Engineer: The target is an HTH crp-type domain-containing protein from the Asgard group.

Target sequence: MTMIQELLLVNITKNCFSTYSSRLIFTLISKSDFCTRNELADWTGFSSITISRYVQEFGKASLIENAPGIVYLSDFGKKVFESLGDLFQKEIEIANNINYDL

Starting minibinder: MTVYSVFKEAFRRLRKNEDAKEVFADFIDKLKKIMEENPELKKVLEKLIKRAEKVIKEAEKNPDMSVDERLKLMRKLVVDFAADEEELKKKQ

Analyst: The structures and binding effects here all come from computation, so they are plausible estimates rather than measurements.

Engineer: The first candidate is Ala83Lys, in the binder's helix 4, where the alanine just grazes target Pro68. What would you expect it to do to binding?

Analyst: Probably nothing. Lysine also only brushes Pro68, so its length and charge seem to go unused. The starting design remains the running best.

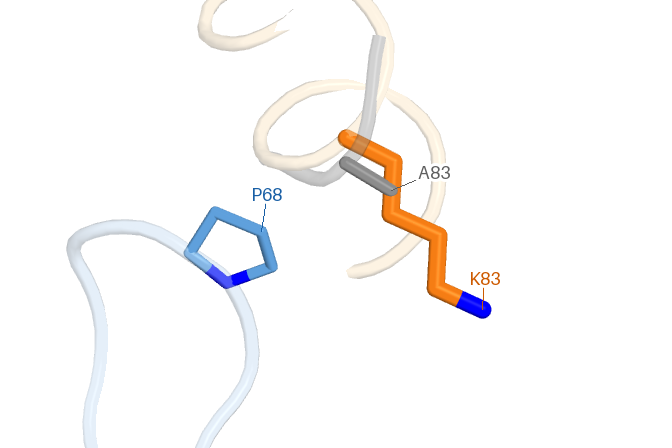
Ala83Lys beside target Pro68, with the old side chain gray, the new one orange and target residues blue. Here and below, any dashes link polar atoms that lie close in one sampled model; only those that persist from model to model count as bonds in the text.

Engineer: Binder Arg75, in helix 4, hydrogen-bonds to the backbone of target Asp33 and rests against target Tyr72. Assume Arg75Lys is introduced. Is binding predicted to drop?

Analyst: No, it's predicted to stay level. Lysine keeps both interactions, presumably because it too offers a long stem ending in a hydrogen-bond donor. Arginine stays.

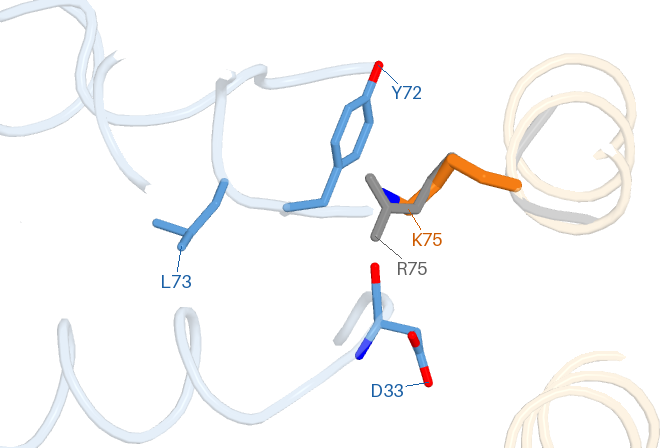
Arg75Lys with target Asp33, Tyr72 and Leu73.

Engineer: Phe11Glu/Arg75His changes that arginine along with a helix 1 phenylalanine that lies against target Asp33 and Phe34. Does it reduce affinity?

Analyst: Yes, predicted affinity falls sharply, and no reliable bound arrangement emerges. Glutamate could repel Asp33 and histidine may be too short to reach its backbone, but the two effects can't be separated. Neither mutation is kept.

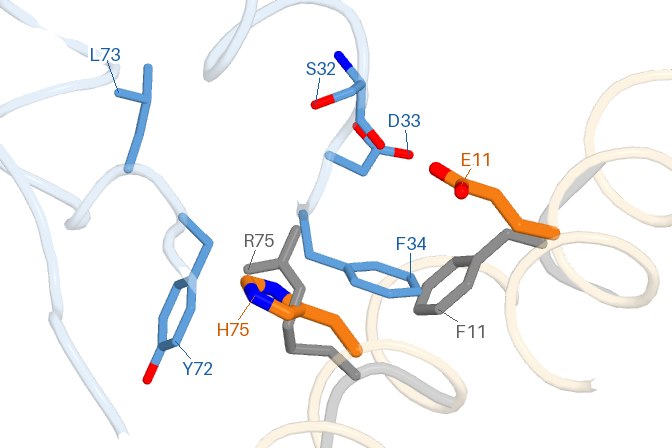
Phe11Glu/Arg75His with target Ser32, Asp33, Phe34, Tyr72 and Leu73.

Engineer: Binder Glu86, in helix 4, leans on target Pro68. Where does Glu86Arg stand relative to the running best?

Analyst: Level with it in predicted binding, so it isn't adopted. Arginine leans on Pro68 too. Since reversing the charge matters so little, the contact probably depends on the side chain's carbon stem.

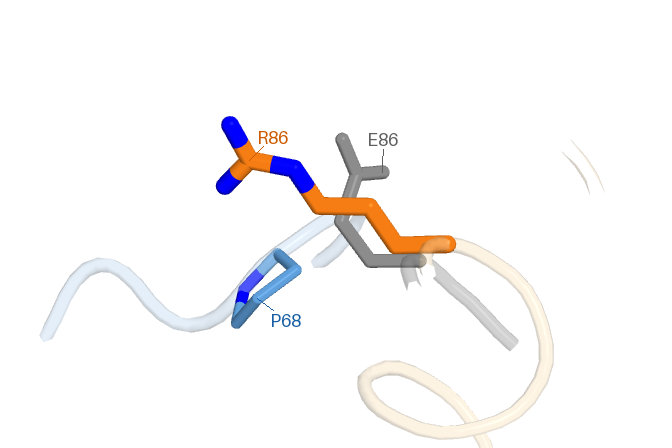
Glu86Arg beside target Pro68.

Engineer: Phe11Tyr adds a hydroxyl to the binder ring that meets target Asp33 and Phe34. Choose one label: beneficial, detrimental or neutral.

Analyst: Detrimental, by prediction, so phenylalanine stays. Tyrosine touches the same residues, which leaves the loss unexplained by contacts alone. Its hydroxyl may be awkward to fit, or costly to shield from water without a partner.

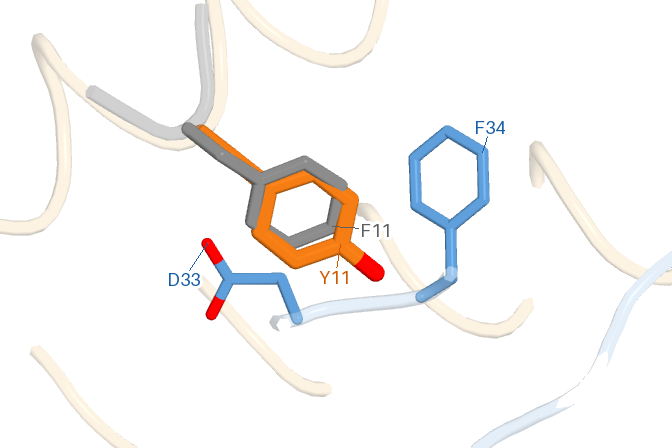
Phe11Tyr with target Asp33 and Phe34.

Engineer: Binder Val79, in helix 4, sits against Tyr72 on a target strand. Does Val79Trp improve affinity?

Analyst: No, predicted affinity drops, and valine is retained. Tryptophan keeps Tyr72 and spreads onto target Glu65, Asn66 and Ala67. Touching more surface doesn't guarantee a better fit, and the large ring may sit poorly against these partly polar neighbours.

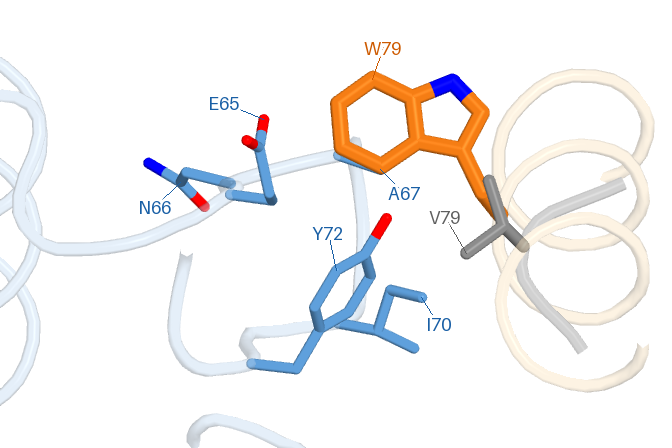
Val79Trp with target Glu65, Asn66, Ala67, Ile70 and Tyr72.

Engineer: Val78Trp/Val79Pro replaces adjacent helix 4 valines, the first touching target Phe34 and Ile70, the second target Tyr72. What should that do to binding?

Analyst: Probably weaken it greatly, so both valines stay. The binder shifts: Trp78 keeps Ile70 but leaves Phe34 and hydrogen-bonds to the backbone of target Pro68, while Pro79 moves onto Pro68.

Binder Tyr4 and Lys8 find new hydrogen bonds, but Lys8 loses its salt bridge to target Glu39, binder Arg75 releases target Asp33, and binder Ala82 leaves Ile70. Tryptophan's bulk, proline's tendency to disrupt helices, or both could be responsible.

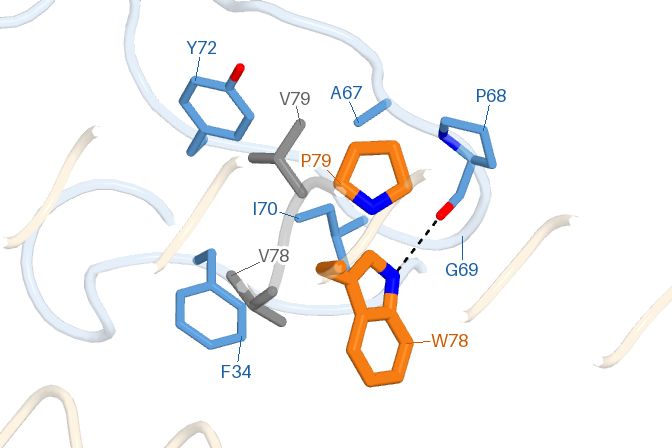
Val78Trp/Val79Pro with target Phe34, Ala67, Pro68, Gly69, Ile70 and Tyr72.

Engineer: Assume Leu71Val/Val78Met is introduced in helix 4. The leucine has no lasting target contact, and the valine meets target Phe34 and Ile70. Is binding predicted to drop?

Analyst: Yes, it's predicted to drop, and the pair is set aside. Met78 keeps the valine's partners, and Val71 grazes target Asp33. Binder Arg75 gains a salt bridge to Asp33, while binder Tyr4 loses target Thr36. Methionine's flexibility or valine's weaker helix preference might contribute, but neither is isolated.

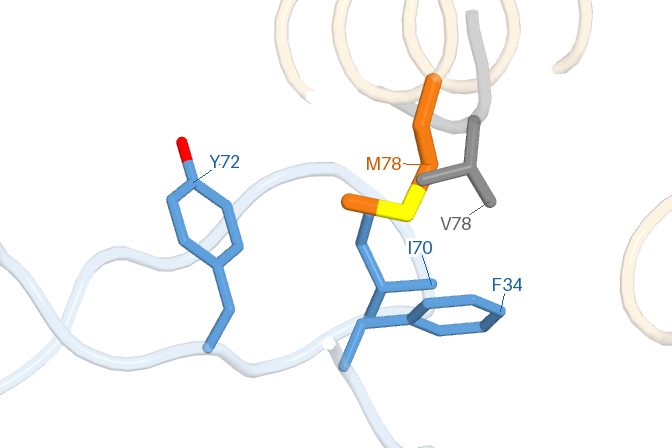
Val78Met with target Phe34, Ile70 and Tyr72.

Engineer: Ala83Tyr returns to the binder alanine that grazes target Pro68. Does it reduce affinity?

Analyst: No, predicted affinity increases, and this candidate becomes the running best. Tyrosine lies against target Ala67 and Pro68, and binder Ala82 now meets Pro68 too. Aromatic rings often stack well on proline, so a broad, flat face probably supplies what alanine and lysine could not.

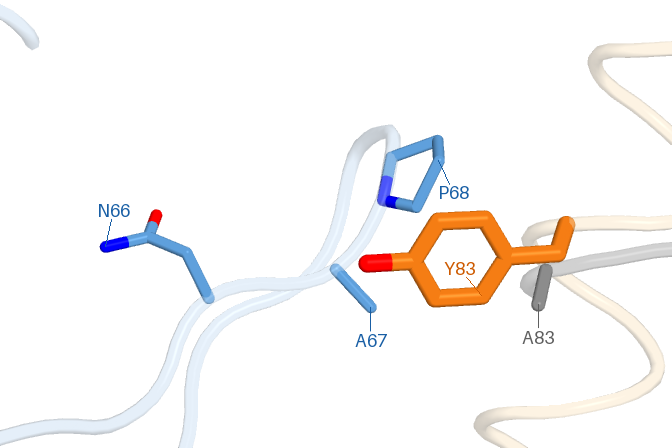
Ala83Tyr with target Asn66, Ala67 and Pro68.

Engineer: Next is Tyr4Leu/Val78Leu. Binder Tyr4, in helix 1, starts out touching target Phe34, Thr36 and Ile70, and binder Val78 touches Phe34 and Ile70. Where does this candidate stand?

Analyst: Ahead in predicted binding, so both leucines join Tyr83 in the running best. Leu4 touches only Phe34, while Leu78 keeps Phe34 and Ile70. The contacts don't explain the gain. The leucines may fit more snugly around Phe34, and leucine suits a helix better than valine does, but the credit belongs to the pair.

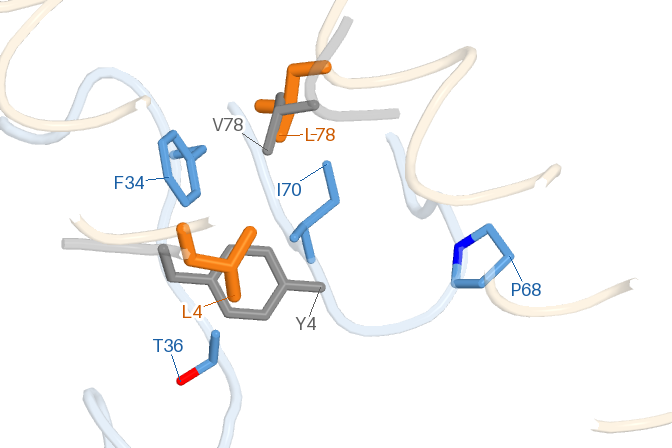
Tyr4Leu/Val78Leu with target Phe34, Thr36, Pro68 and Ile70.

Engineer: Arg51Lys changes a residue in binder helix 3 with no stable target contact. Is it beneficial, detrimental or neutral?

Analyst: Neutral, by prediction, and not carried forward. Lysine keeps the positive charge and also stays clear of the target, so the interface probably sees no difference.

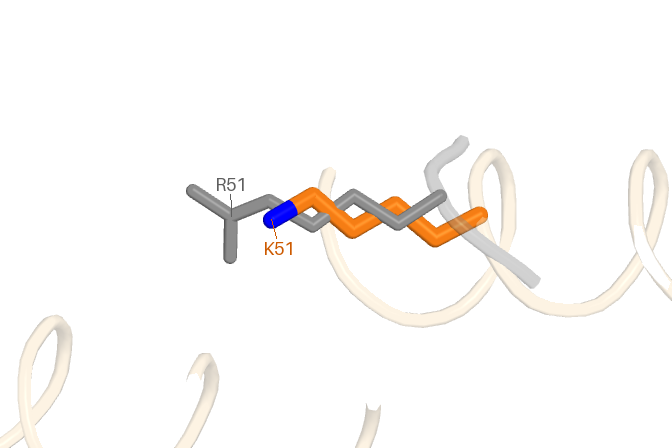
Arg51Lys, with no target residue close enough to draw.

Engineer: Binder Asn17 sits in a loop and makes no lasting contact with the target. Does Asn17Gly improve affinity?

Analyst: No, predicted affinity is steady, so asparagine stays. Glycine makes no lasting contact either, and the loop apparently tolerates its flexibility.

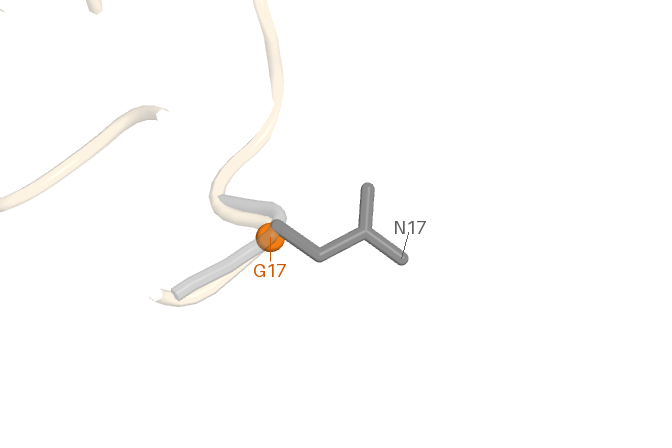
Asn17Gly, with no target residue close enough to draw.

Engineer: What would you expect from Phe11Lys, which puts a positive charge where the binder's ring meets target Asp33 and Phe34?

Analyst: Probably much weaker binding, so it is dropped. Lysine still touches both and hydrogen-bonds to the backbone of target Ser32, but forms no salt bridge with Asp33. Binder Arg15 gains a backbone hydrogen bond to target Lys31, while binder Arg75 loses its own to Asp33. The new polar contacts likely can't replace a nonpolar ring against Phe34.

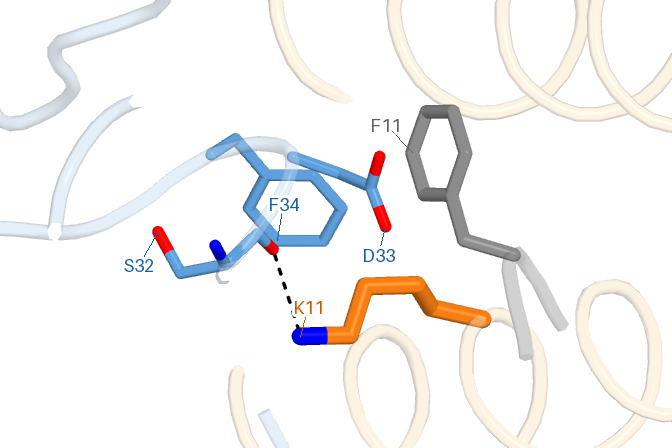
Phe11Lys with target Ser32, Asp33 and Phe34.

Engineer: Binder Val79 touches target Tyr72, and binder Tyr83 covers target Ala67 and Pro68. With Val79Ile/Tyr83Ala, is binding predicted to drop?

Analyst: Yes, it's predicted to drop, so the running best holds. Ile79 keeps Tyr72 and reaches Ala67, but Ala83 only skims Pro68. Losing the tyrosine is the likely cause, given its earlier benefit, though isoleucine's own effect is unknown.

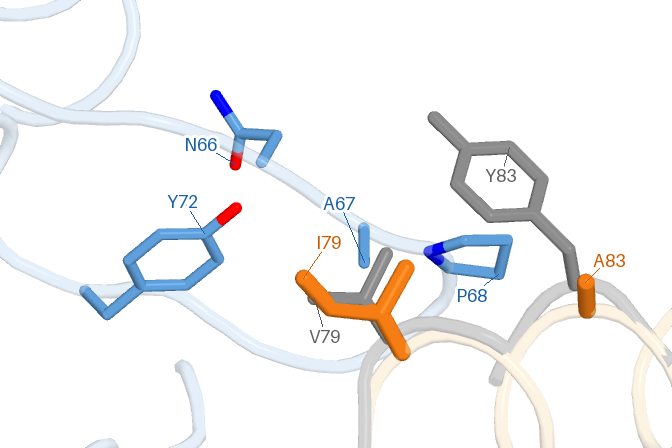
Val79Ile/Tyr83Ala with target Asn66, Ala67, Pro68 and Tyr72.

Engineer: In Lys30Asp/Ala82Leu, the helix 2 lysine has no regular target contact, and the helix 4 alanine touches target Pro68. Does the pair reduce affinity?

Analyst: No, predicted affinity seems steady, and neither is kept. Binder Asp30 stays off the target. Leu82 holds Pro68 and adds target Ile70, but binder Tyr83 loses target Ala67, so one contact may simply be traded for another.

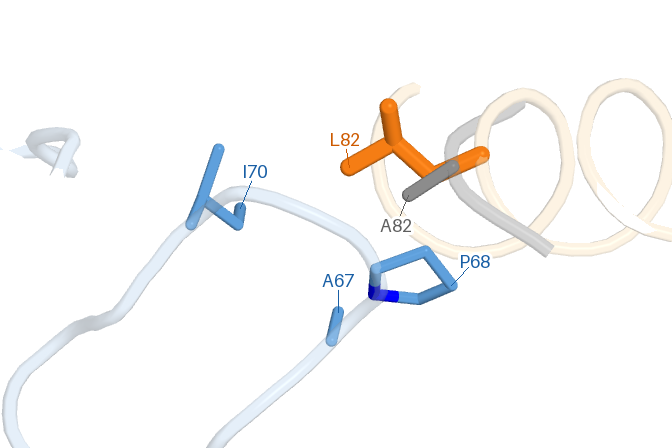
Ala82Leu with target Ala67, Pro68 and Ile70.

Engineer: Binder Leu71 has no persistent contact with the target. Where does Leu71Lys stand against the running best?

Analyst: Level in predicted binding, so leucine stays. Lysine does form a salt bridge with target Asp33. However, binder Arg15 already pairs with that aspartate, and a salt bridge open to water often adds little.

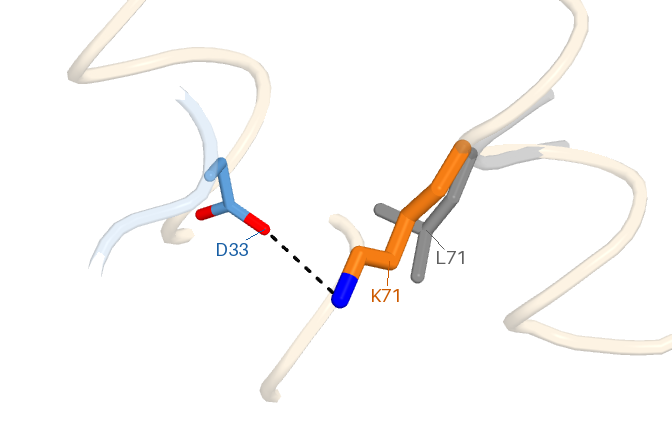
Leu71Lys beside target Asp33.

Engineer: Val55Ala/Leu71Lys combines that mutation with a smaller side chain in binder helix 3. Neither original residue steadily touches the target. Which label fits?

Analyst: Neutral is the prediction, and the running best is unchanged. Ala55 stays off the target, Lys71 again pairs with target Asp33, and binder Asp68 gains a salt bridge to target Lys78. Extra charge pairs again seem to offer little.

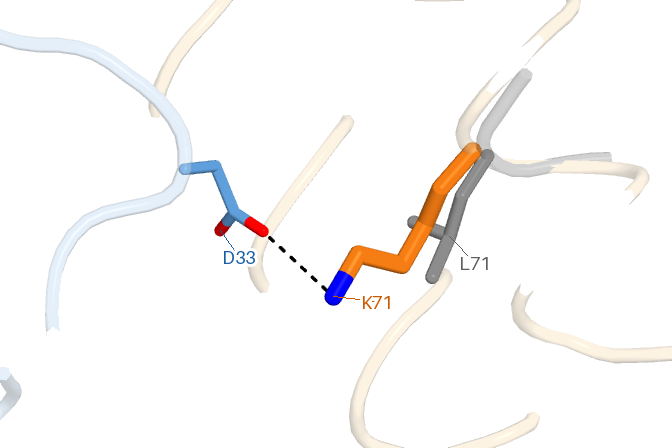
Leu71Lys, from the Val55Ala/Leu71Lys candidate, beside target Asp33.

Engineer: Phe11Trp enlarges the binder ring lying on target Asp33 and Phe34. Does it improve affinity?

Analyst: No, predicted affinity drops steeply, and phenylalanine remains. Tryptophan touches the same residues, but binder Leu4 loses Phe34. Binder Arg75 loses its hydrogen bond to Asp33 and sits near the like charge of target Lys78. The bigger ring probably displaces its neighbours. Together with tyrosine and lysine, this suggests a site selective for both shape and nonpolar character.

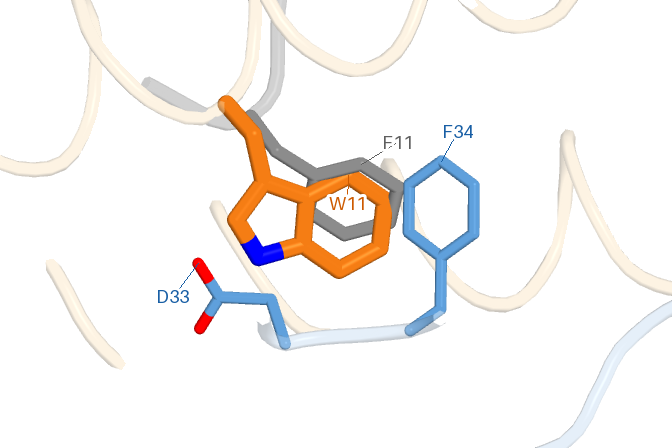
Phe11Trp with target Asp33 and Phe34.

Engineer: Glu86Gln removes the charge from the binder glutamate resting on target Pro68. What would that do to binding?

Analyst: Probably nothing, so glutamate stays. Glutamine keeps the contact. Negative, positive and uncharged side chains all fare alike here, which fits a contact made by the stem.

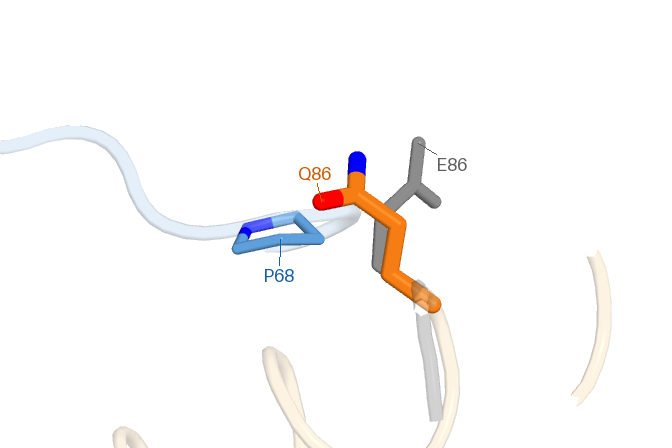
Glu86Gln beside target Pro68.

Engineer: Which design is best overall?

Analyst: The one carrying Tyr4Leu/Val78Leu/Ala83Tyr. It is predicted to bind far better than the starting design, with a confidently modelled interface.

Final sequence: MTVLSVFKEAFRRLRKNEDAKEVFADFIDKLKKIMEENPELKKVLEKLIKRAEKVIKEAEKNPDMSVDERLKLMRKLLVDFAYDEEELKKKQ

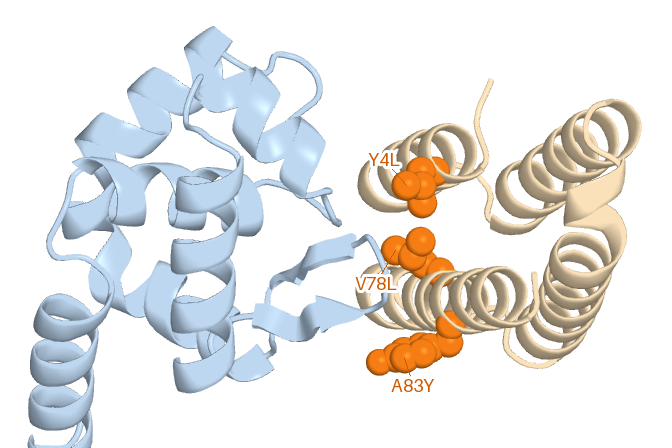
The whole final complex, with the target pale blue, the binder pale orange and side chains that differ from the start as orange spheres.

Engineer: What does this target want from a binder?

Analyst: The predictions favor a close nonpolar fit around target Phe34, supplied by binder Leu4, Phe7, Phe11 and Leu78, with Leu78 also meeting target Ile70. Position 11 does best as phenylalanine, and the leucines are supported as a pair. Along helix 4, they favor compact Val79 against target Tyr72 and an aromatic Tyr83 over target Ala67 and Pro68. Binder positions 82 and 86 also touch Pro68 but appear more forgiving.

Polar contacts frame this patch. Binder Lys8 reaches target Glu39 and the Phe34 backbone, and binder Arg15 pairs with target Asp33, though neither is varied here. Binder position 75 bonds to the Asp33 backbone as either arginine or lysine.

The predictions argue against added bulk or polarity at binder position 11, tryptophan at 79, and tryptophan at 78 combined with proline at 79. Additional salt bridges and mutations away from the interface bring no expected gain.